# Substitutions in an antibody Fv against a Leptolyngbya helix-turn-helix protein

A lone phenylalanine sits in a loop of the target site, flanked by glycines, with helices on either side. The target is an HTH cro/C1-type domain-containing protein from Leptolyngbya, and the binder is an antibody Fv. Every structure and binding outcome here is computed, not measured.

Target: MKTSQEVAVKLTIEDIRYARHIDLAALTGFGASDFAAWTKSRGLSERSLNVLAEQLGMEKTDLLKGLELRRQDAALARKVQERIKQLIATEPEKAAS

Starting design: VH: QVQLQQSGADLVRPGASVKLSCTASGFTISNRFLHWVKQRPEQGLEWIGRIYPSYSYTKYAPKFQDKATLTADTSSNTAYLQLSSLTSEDTAVYYCGRFSPGPSWGQGTTLTVSS VL: DIVMTQSQKLMSTSVGDRVSITCKASQIVDEAVAWYQQKPGQSPKPLIYLASNRYTGVPDRFTGSGSGTDFTLTINNVQSDDLADYFCLQSYDSPETFGAGTKLELK

Backbone model:
């Protein structure tokens, strides 16, 4: 056997939660657009889930948990961003009521 | 050491089909995406598609959807590219490759489609 | 399809020079760009992944830069062994697509 020197890939829930989507794409061979979409929604097919879990050395349930946390983080970031943009747009003199 | 060994050059007639092979050593193909790329002097490099053998999970570039079929035999550690209804436009060098992690390309197979 | 444009088809240089080969994507591809070297009769050799990271064994005179749509491969201190075609590849979205290539030759 001539495969014994390859390092086994094993990621954690935290790795999935915090890694950049482009790094996960480069590691797994999926397109970066796939990970971007999976951060926005739950569009992950069963076949993609099987491949991804195998590639990352993760149980499917842990992978799904990491992706859900990642989506929750992105949603919170968007909510914060929108709140701050509204504050920037409010002029103090015109907003005084 | 990681290697991808491709089948030898082939000369075929228009309208036929051909099946090109790519055998890996130094790694097991079952859990890797294997890619196929076509190269012609005027057209450069064109991505045909990829396969994940464990689940027969394929993706094709649209222009090759009706031309190419990707398969694999994990027991022989070999991926295959089948090209159908050959025309002169299919004359090219065909590469197989692992793009990540640890990229490796086969040596290429020259296919000539001629009457 | 994402089009990868290498505006210079041919570049003439001298040993010891610094050259820059550019690649422009038709849409944002973040850093999902790789660079390949190909010599006549050989398969492509990987140089750079994720826009700026060298593969093991690639000399440090090769550097990649860029993000979004504009990418550059820079070769410092060009050697005669560097005479080849150079291609960019995007892996942001399917189908993966290559630039048409830039041939580097000696003056």
């Amino acid at each position: 056997m001539k495969t014994s020197q390859e390092v086994a890939v094993k990621l954690t829930i935290e790795d999935i939660r915090y890694a950049r989507h482009i790094d996960l794409a480069a590691l797994t061979g999926f397109g970066a657009s796939d990970f971007a979409a999976w951060t926005k929604s739950r569009g992950l097919s069963e076949r993609s889930l099987n491949v991804l879990a195998e590639q990352l050395g993760m149980e499917k349930t842990d992978l799904l948990k990491g992706l859900e946390l990642r989506r929750q983080d992105a949603a919170l970031a968007r909510k914060v961003q929108e709140r701050i943009k509204q504050l920037i747009a409010t002029e103090p003199e015109k907003a005084a009521s | 050491q990681v290697q991808l060994q491709q089948s030898g050059a082939d000369l075929v007639r228009p309208g036929a089909s051909v099946k090109l092979s790519c055998t890996a050593s130094g790694f097991t193909i079952s859990n890797r995406f294997l890619h196929w790329v076509k190269q012609r002097p005027e057209q450069g490099l064109e991505w045909i598609g990829r396969i994940y053998p464990s689940y027969s999970y394929t993706k094709y570039a649209p222009k090759f959807q009706d031309k190419a079929t990707l398969t694999a035999d994990t027991s022989s550690n070999t991926a295959y590219l089948q090209l159908s209804s050959l025309t002169s436009e299919d004359t090219a060098v065909y590469y197989c490759g692992r793009f990540s992690p640890g990229p490796s390309w086969g040596q290429g197979t020259t296919l000539t489609v001629s009457s | 399809d994402i089009v990868m444009t290498q505006s210079q088809k041919l570049m003439s240089t001298s040993v010891g020079d610094r050259v820059s080969i550019t690649c422009k994507a038709s849409q944002i591809v973040d850093e999902a760009v790789a660079w390949y070297q190909q010599k006549p009769g050989q398969s492509p050799k990987p140089l750079i992944y994720l826009a700026s990271n060298r593969y093991t064994g690639v000399p440090d005179r090769f550097t990649g830069s860029g993000s979004g749509t504009d990418f550059t491969l820079t070769i410092n201190n060009v050697q005669s062994d560097d005479l080849a075609d150079y291609f960019c590849l995007q892996s942001y979205d399917s189908p993966e697509t290559f630039g048409a290539g830039t041939k580097l030759e000696l003056k």

Numbering is sequential along each chain, not by an antibody scheme. Binder residues are marked VH or VL; unmarked residues, like that phenylalanine, F30, are the target's. Each design modifies the incumbent, the best so far, and its substitutions carry forward only where stated.

1. VL E to Y at position 31 and A to F at position 32 versus the incumbent: a predicted near tie. VL Y31 trades the R20 salt bridge for hydrogen bonds to D23 and the I22 backbone, while VL F32 lies against I22, A25, A26 and A32. The pose shifts and some VH contacts break, perhaps cancelling the gains.

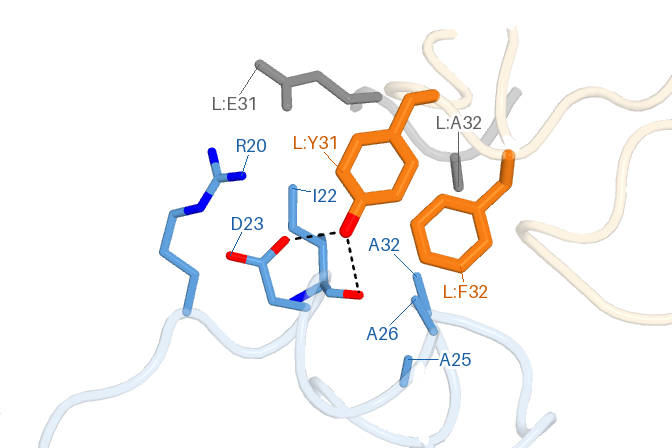
VL E31Y and A32F near R20, I22, D23 and A26, with old side chains gray, new ones orange and target residues blue. Each close-up shows one of several predicted models, with close polar atoms joined by dashes; the discussion ignores those that don't recur across predictions.

2. Consider VH Y to W at position 52 with VL Y to L at position 92. The prediction: greatly reduced binding. In the incumbent, VH Y52 meets V51, E54 and Q55, and VL Y92 meets A32 and S33. The variant cannot be placed reliably, so contacts cannot explain the loss.

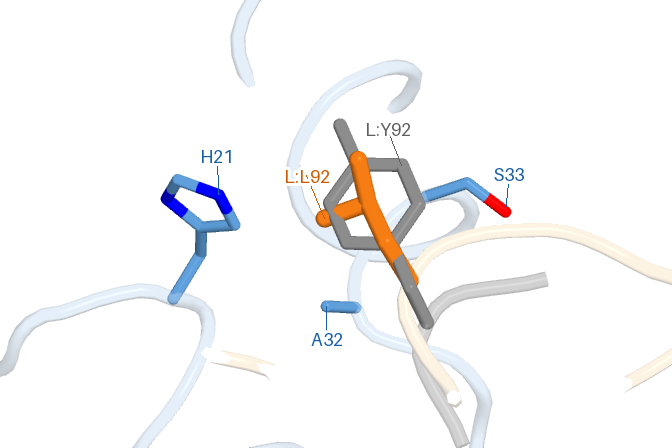
VL Y92L with H21, A32 and S33.

3. The variant with VH S to A at position 54 and Y to D at position 57 is predicted to bind less strongly. Its pose is uncertain, but alanine cannot keep serine's hydrogen bond to E54, and aspartate seems a poor replacement for a ring lying against F30, R47 and V51.

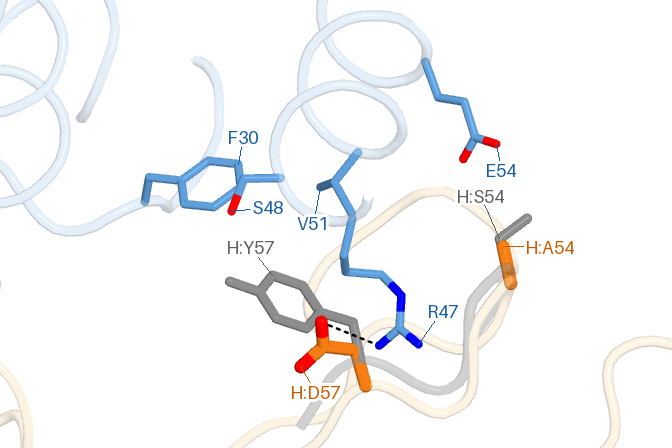
VH Y57D and S54A with F30, R47, S48, V51 and E54.

4. With VH F to I at position 33 and Y to E at position 55, the binder is expected to bind less avidly than the incumbent. VH F33 had covered T28, G29, F30 and V51, and VH Y55 had touched N50 and V51. No dependable pose emerges, so lost aromatic packing is only a possible cause.

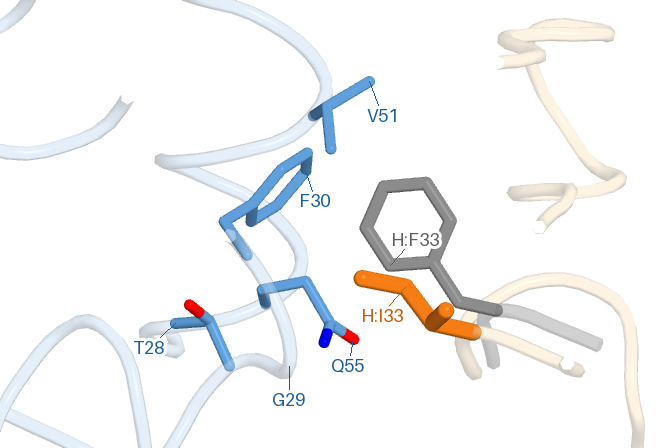
VH F33I with T28, G29, F30 and V51.

5. Next come VH G to S at position 26, Y to F at position 52 and S to I at position 100. Predicted verdict: a roughly equivalent binder. VH S26 only grazes S4. VH F52 keeps its packing but loses the hydrogen bond to E54, which VH Y55 picks up. VH I100 exchanges a bond to the A26 backbone for nonpolar contact with A26 and L27.

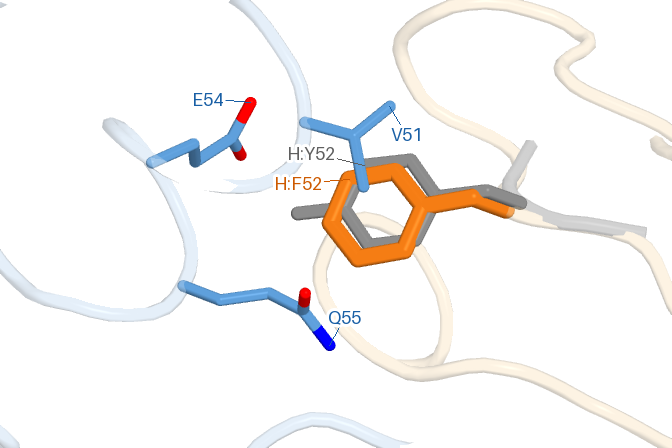
VH Y52F with V51, E54 and Q55.

6. So, VH S to N at position 100 and VL E to F at position 96 versus the incumbent: the variant is predicted to bind tighter. VH N100 hydrogen-bonds to the L27 backbone, where serine used that of A26. VL F96 rests on G31, whereas glutamate had no stable partner; glycine leaves its backbone exposed, which can suit a flat ring. Either may help, and both carry forward.

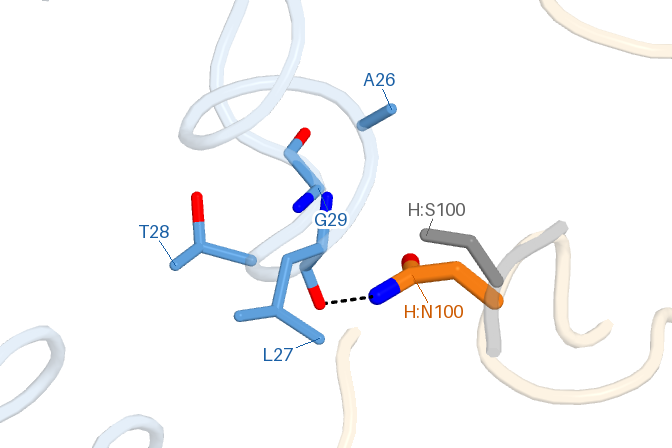
VH S100N with A26, L27, T28 and G29.

7. VH R to V at position 50, Y to Q at position 55 and P to N at position 101 versus the incumbent: predicted advantage to the variant. VH V50 gives up a hydrogen bond to the G29 backbone. VH Q55 still touches N50 and V51, and its backbone bonds to R47. VH N101 bonds to the L27 backbone, which proline did not engage. Credit cannot be divided, and all three carry forward.

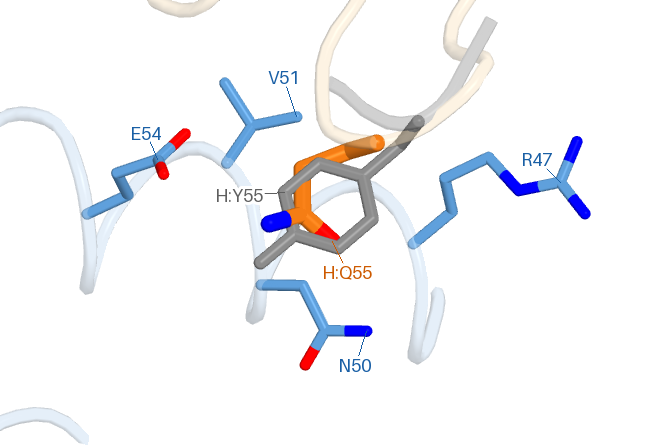
VH Y55Q with R47, N50, V51 and E54.

8. Consider VH Y to V at position 52 with S to Y at position 56. The prediction: reduced binding. VH V52 retains V51 but loses E54 and Q55, while VH Y56 merely preserves a backbone hydrogen bond to R47. Valine is probably too short to span this helix face.

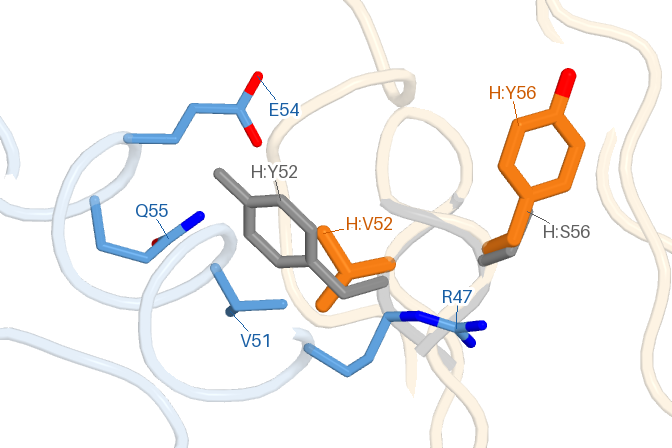
VH Y52V and S56Y with R47, V51, E54 and Q55.

9. The variant with VH Y to F at position 52 and VL D to E at position 30 is predicted to bind more strongly. VH F52 preserves the ring's packing, VH Q55 takes over the hydrogen bond to E54, and VL E30 still bonds to H21. These modest rearrangements do not clearly explain the gain. Both substitutions carry forward.

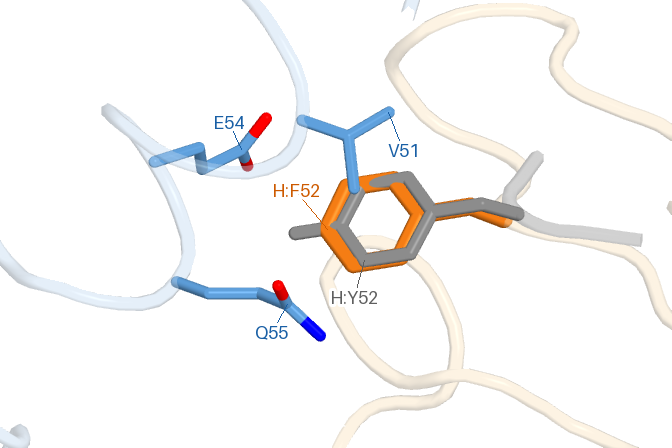
VH Y52F beside V51, E54 and Q55.

10. With VH F to V at position 33 and Y to L at position 57, the binder is expected to bind far less avidly than the incumbent. VH F33 bridges the T28 to F30 stretch and the helix bearing V51 and Q55; valine only brushes T28, G29 and Q55. VH L57 keeps tyrosine's partners, so suspicion falls mainly on the valine.

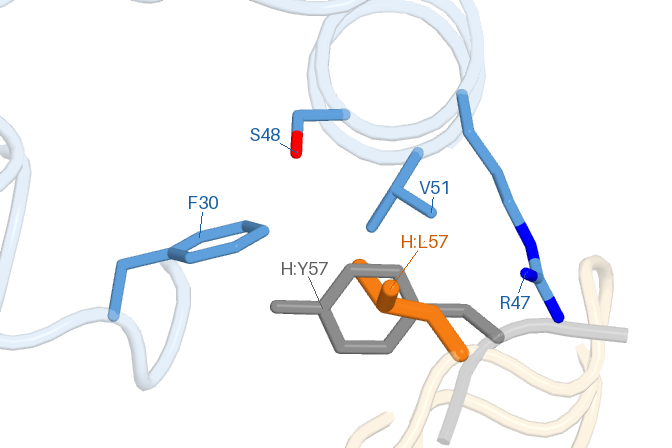
VH Y57L with F30, R47, S48 and V51.

11. Next come VH F to V at position 33, Y to L at position 57 and G to I at position 102. Predicted verdict: a severely impaired binder. Unlike glycine, VH I102 reaches S4, Q5 and E6, but this added surface does not rescue the pair from design 10.

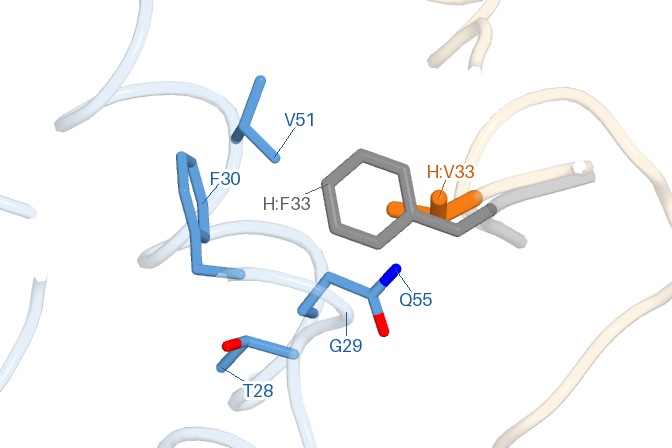
VH F33V with T28, G29, F30, V51 and Q55.

12. So, VH F to V at position 33 and G to I at position 102 versus the incumbent: the variant is expected to bind far more weakly. VH I102 again meets S4 to E6, while VH V33 holds only F30. The loss persists with VH Y57 intact, strengthening the case that the VH F33 ring matters.

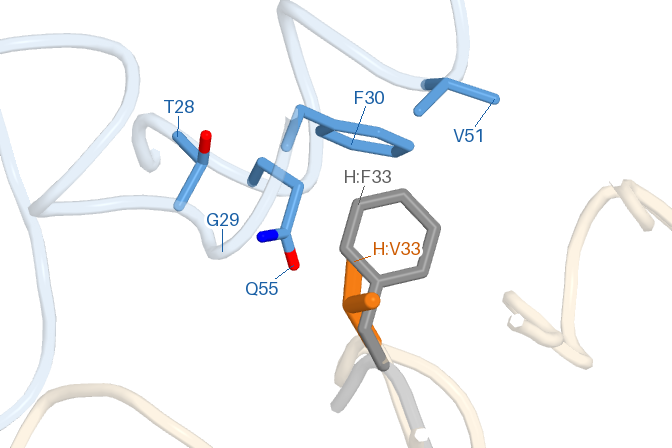
VH F33V beside T28, G29, F30, V51 and Q55.

13. VL L to W at position 50 and Y to L at position 92 versus the incumbent: a large predicted advantage to the incumbent. VL W50 keeps I22 but loses A26. VL L92 retains backbone bonding to S33, but loses the bond to A32 and the packing against both. Design 2 shares this leucine, which implicates it without isolating it.

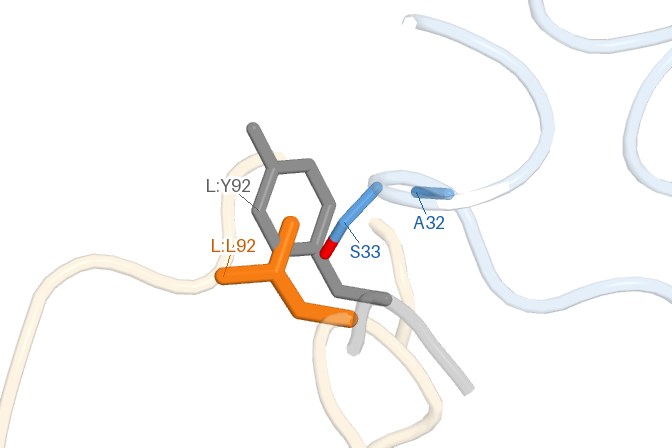
VL Y92L with A32 and S33.

14. Consider VH S to V at position 54 with N to D at position 100. The prediction: sharply reduced binding. VH V54 touches E54 without serine's hydrogen bond, and VH D100 touches T28 without asparagine's bonds to the L27 and T28 backbone. Neither new side chain can donate a hydrogen bond, a plausible cause.

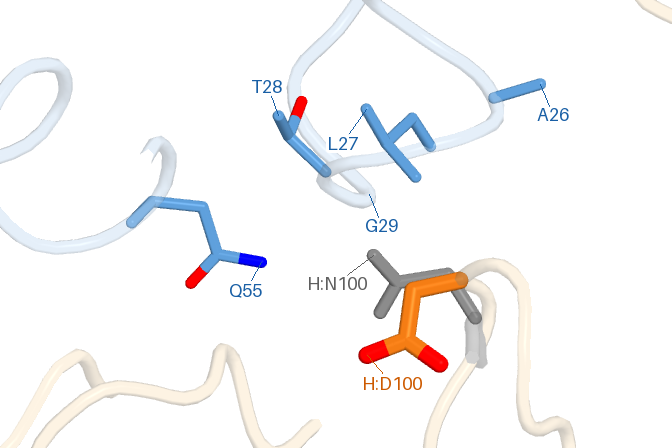
VH N100D with A26, L27, T28 and G29.

15. The variant with VH Y to M at position 57 and K to D at position 59 is predicted to bind less strongly. VH M57 maintains contact with F30, R47 and V51 and adds S48, but the salt bridge from VH K59 to D34 disappears. Reversing the charge near that aspartate may be the greater cost.

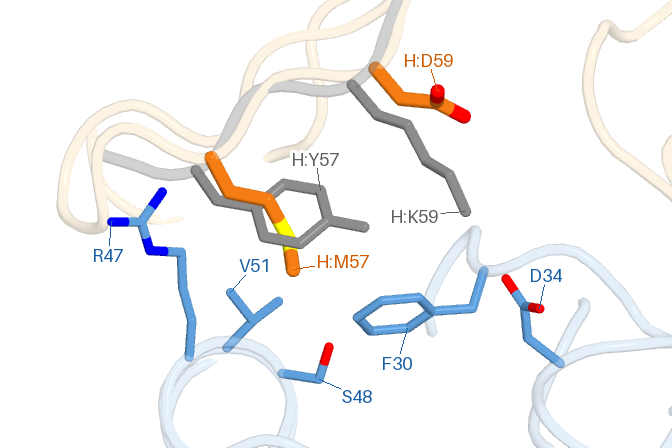
VH Y57M and K59D with F30, D34, R47 and V51.

16. With VH G to D at position 26 and VL L to N at position 50, the binder is expected to bind about as avidly as the incumbent. VH D26 gains a salt bridge to K2. VL N50 replaces nonpolar contact with I22 and A26 by hydrogen bonds to D23 and the I22 backbone. Gains and losses may balance.

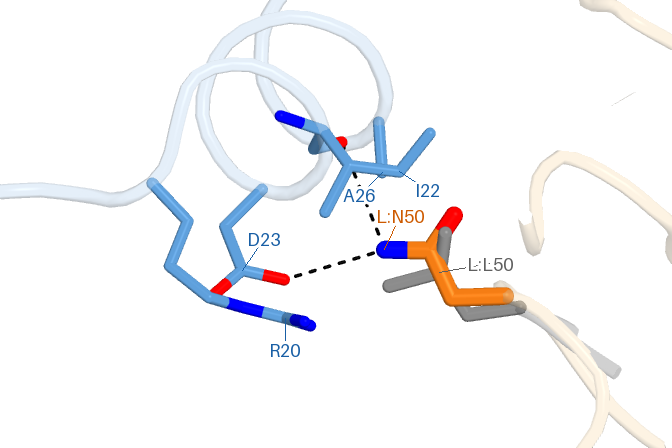
VL L50N with R20, I22, D23 and A26.

17. Next come VH V to R at position 50, Y to L at position 57 and G to I at position 102. Predicted verdict: an impaired binder. VH R50 regains the G29 backbone, VH L57 keeps tyrosine's partners, and VH I102 meets Q5 and E6. However, VH K59 loses its salt bridge to D34, which may contribute, as in design 15.

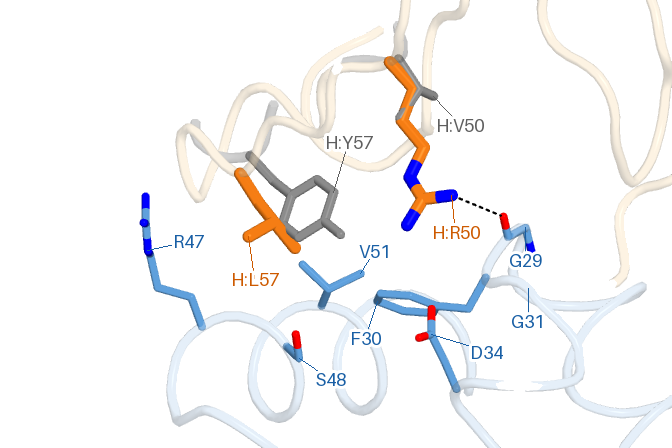
VH Y57L and V50R with G29, F30, D34, R47 and V51.

18. So, VH N to P at position 100 and VL L to F at position 50 versus the incumbent: the variant is predicted to bind more weakly. VL F50 covers I22 and A26 as leucine does. VH P100 has no hydrogen to donate and loses the bonds to the L27 and T28 backbone, the likelier cause.

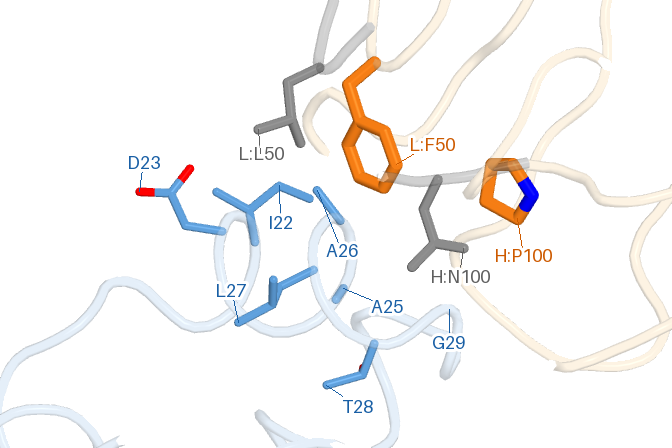
VL L50F and VH N100P with I22, A26, L27 and T28.

The best overall is design 9, predicted to bind far better than the start, with moderate confidence in its modelled interface. It carries VH V50, F52, Q55, N100 and N101, plus VL E30 and F96.

Final design: VH: QVQLQQSGADLVRPGASVKLSCTASGFTISNRFLHWVKQRPEQGLEWIGVIFPSQSYTKYAPKFQDKATLTADTSSNTAYLQLSSLTSEDTAVYYCGRFNNGPSWGQGTTLTVSS VL: DIVMTQSQKLMSTSVGDRVSITCKASQIVEEAVAWYQQKPGQSPKPLIYLASNRYTGVPDRFTGSGSGTDFTLTINNVQSDDLADYFCLQSYDSPFTFGAGTKLELK

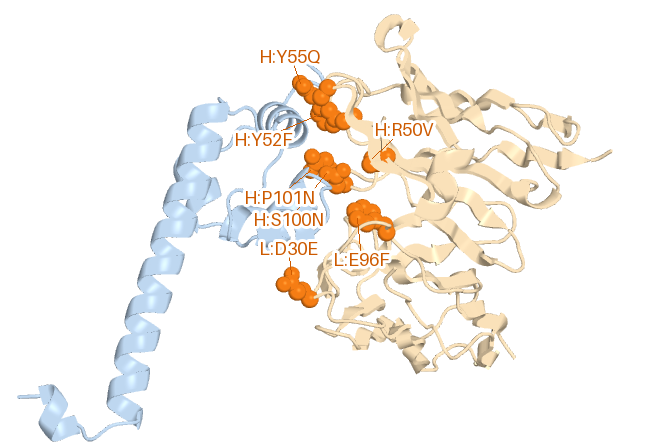
The whole final complex, target pale blue and binder pale orange, with side chains that differ from the start as orange spheres.

Because substitutions always come in groups, preferences at single positions are inferences. The predictions favor aromatic side chains around the F30 loop and neighboring helices: most clearly VH F33, then F or Y at VH position 52, VH Y57, VL Y92 and possibly VL F96 over G31.

Around these rings, they favor hydrogen-bond donors: VH N100 for the L27 and T28 backbone, and VH S54 and Q55 for E54. A positive charge at VH position 59 appears to suit D34. VL positions 31 and 50, near I22, seem more tolerant.

The predictions disfavor designs that replace the rings at VH positions 33, 52 or 57 or VL position 92 with aliphatic or acidic side chains, put aspartate or proline at VH position 100, remove the VH S54 hydroxyl, or break the salt bridge to D34.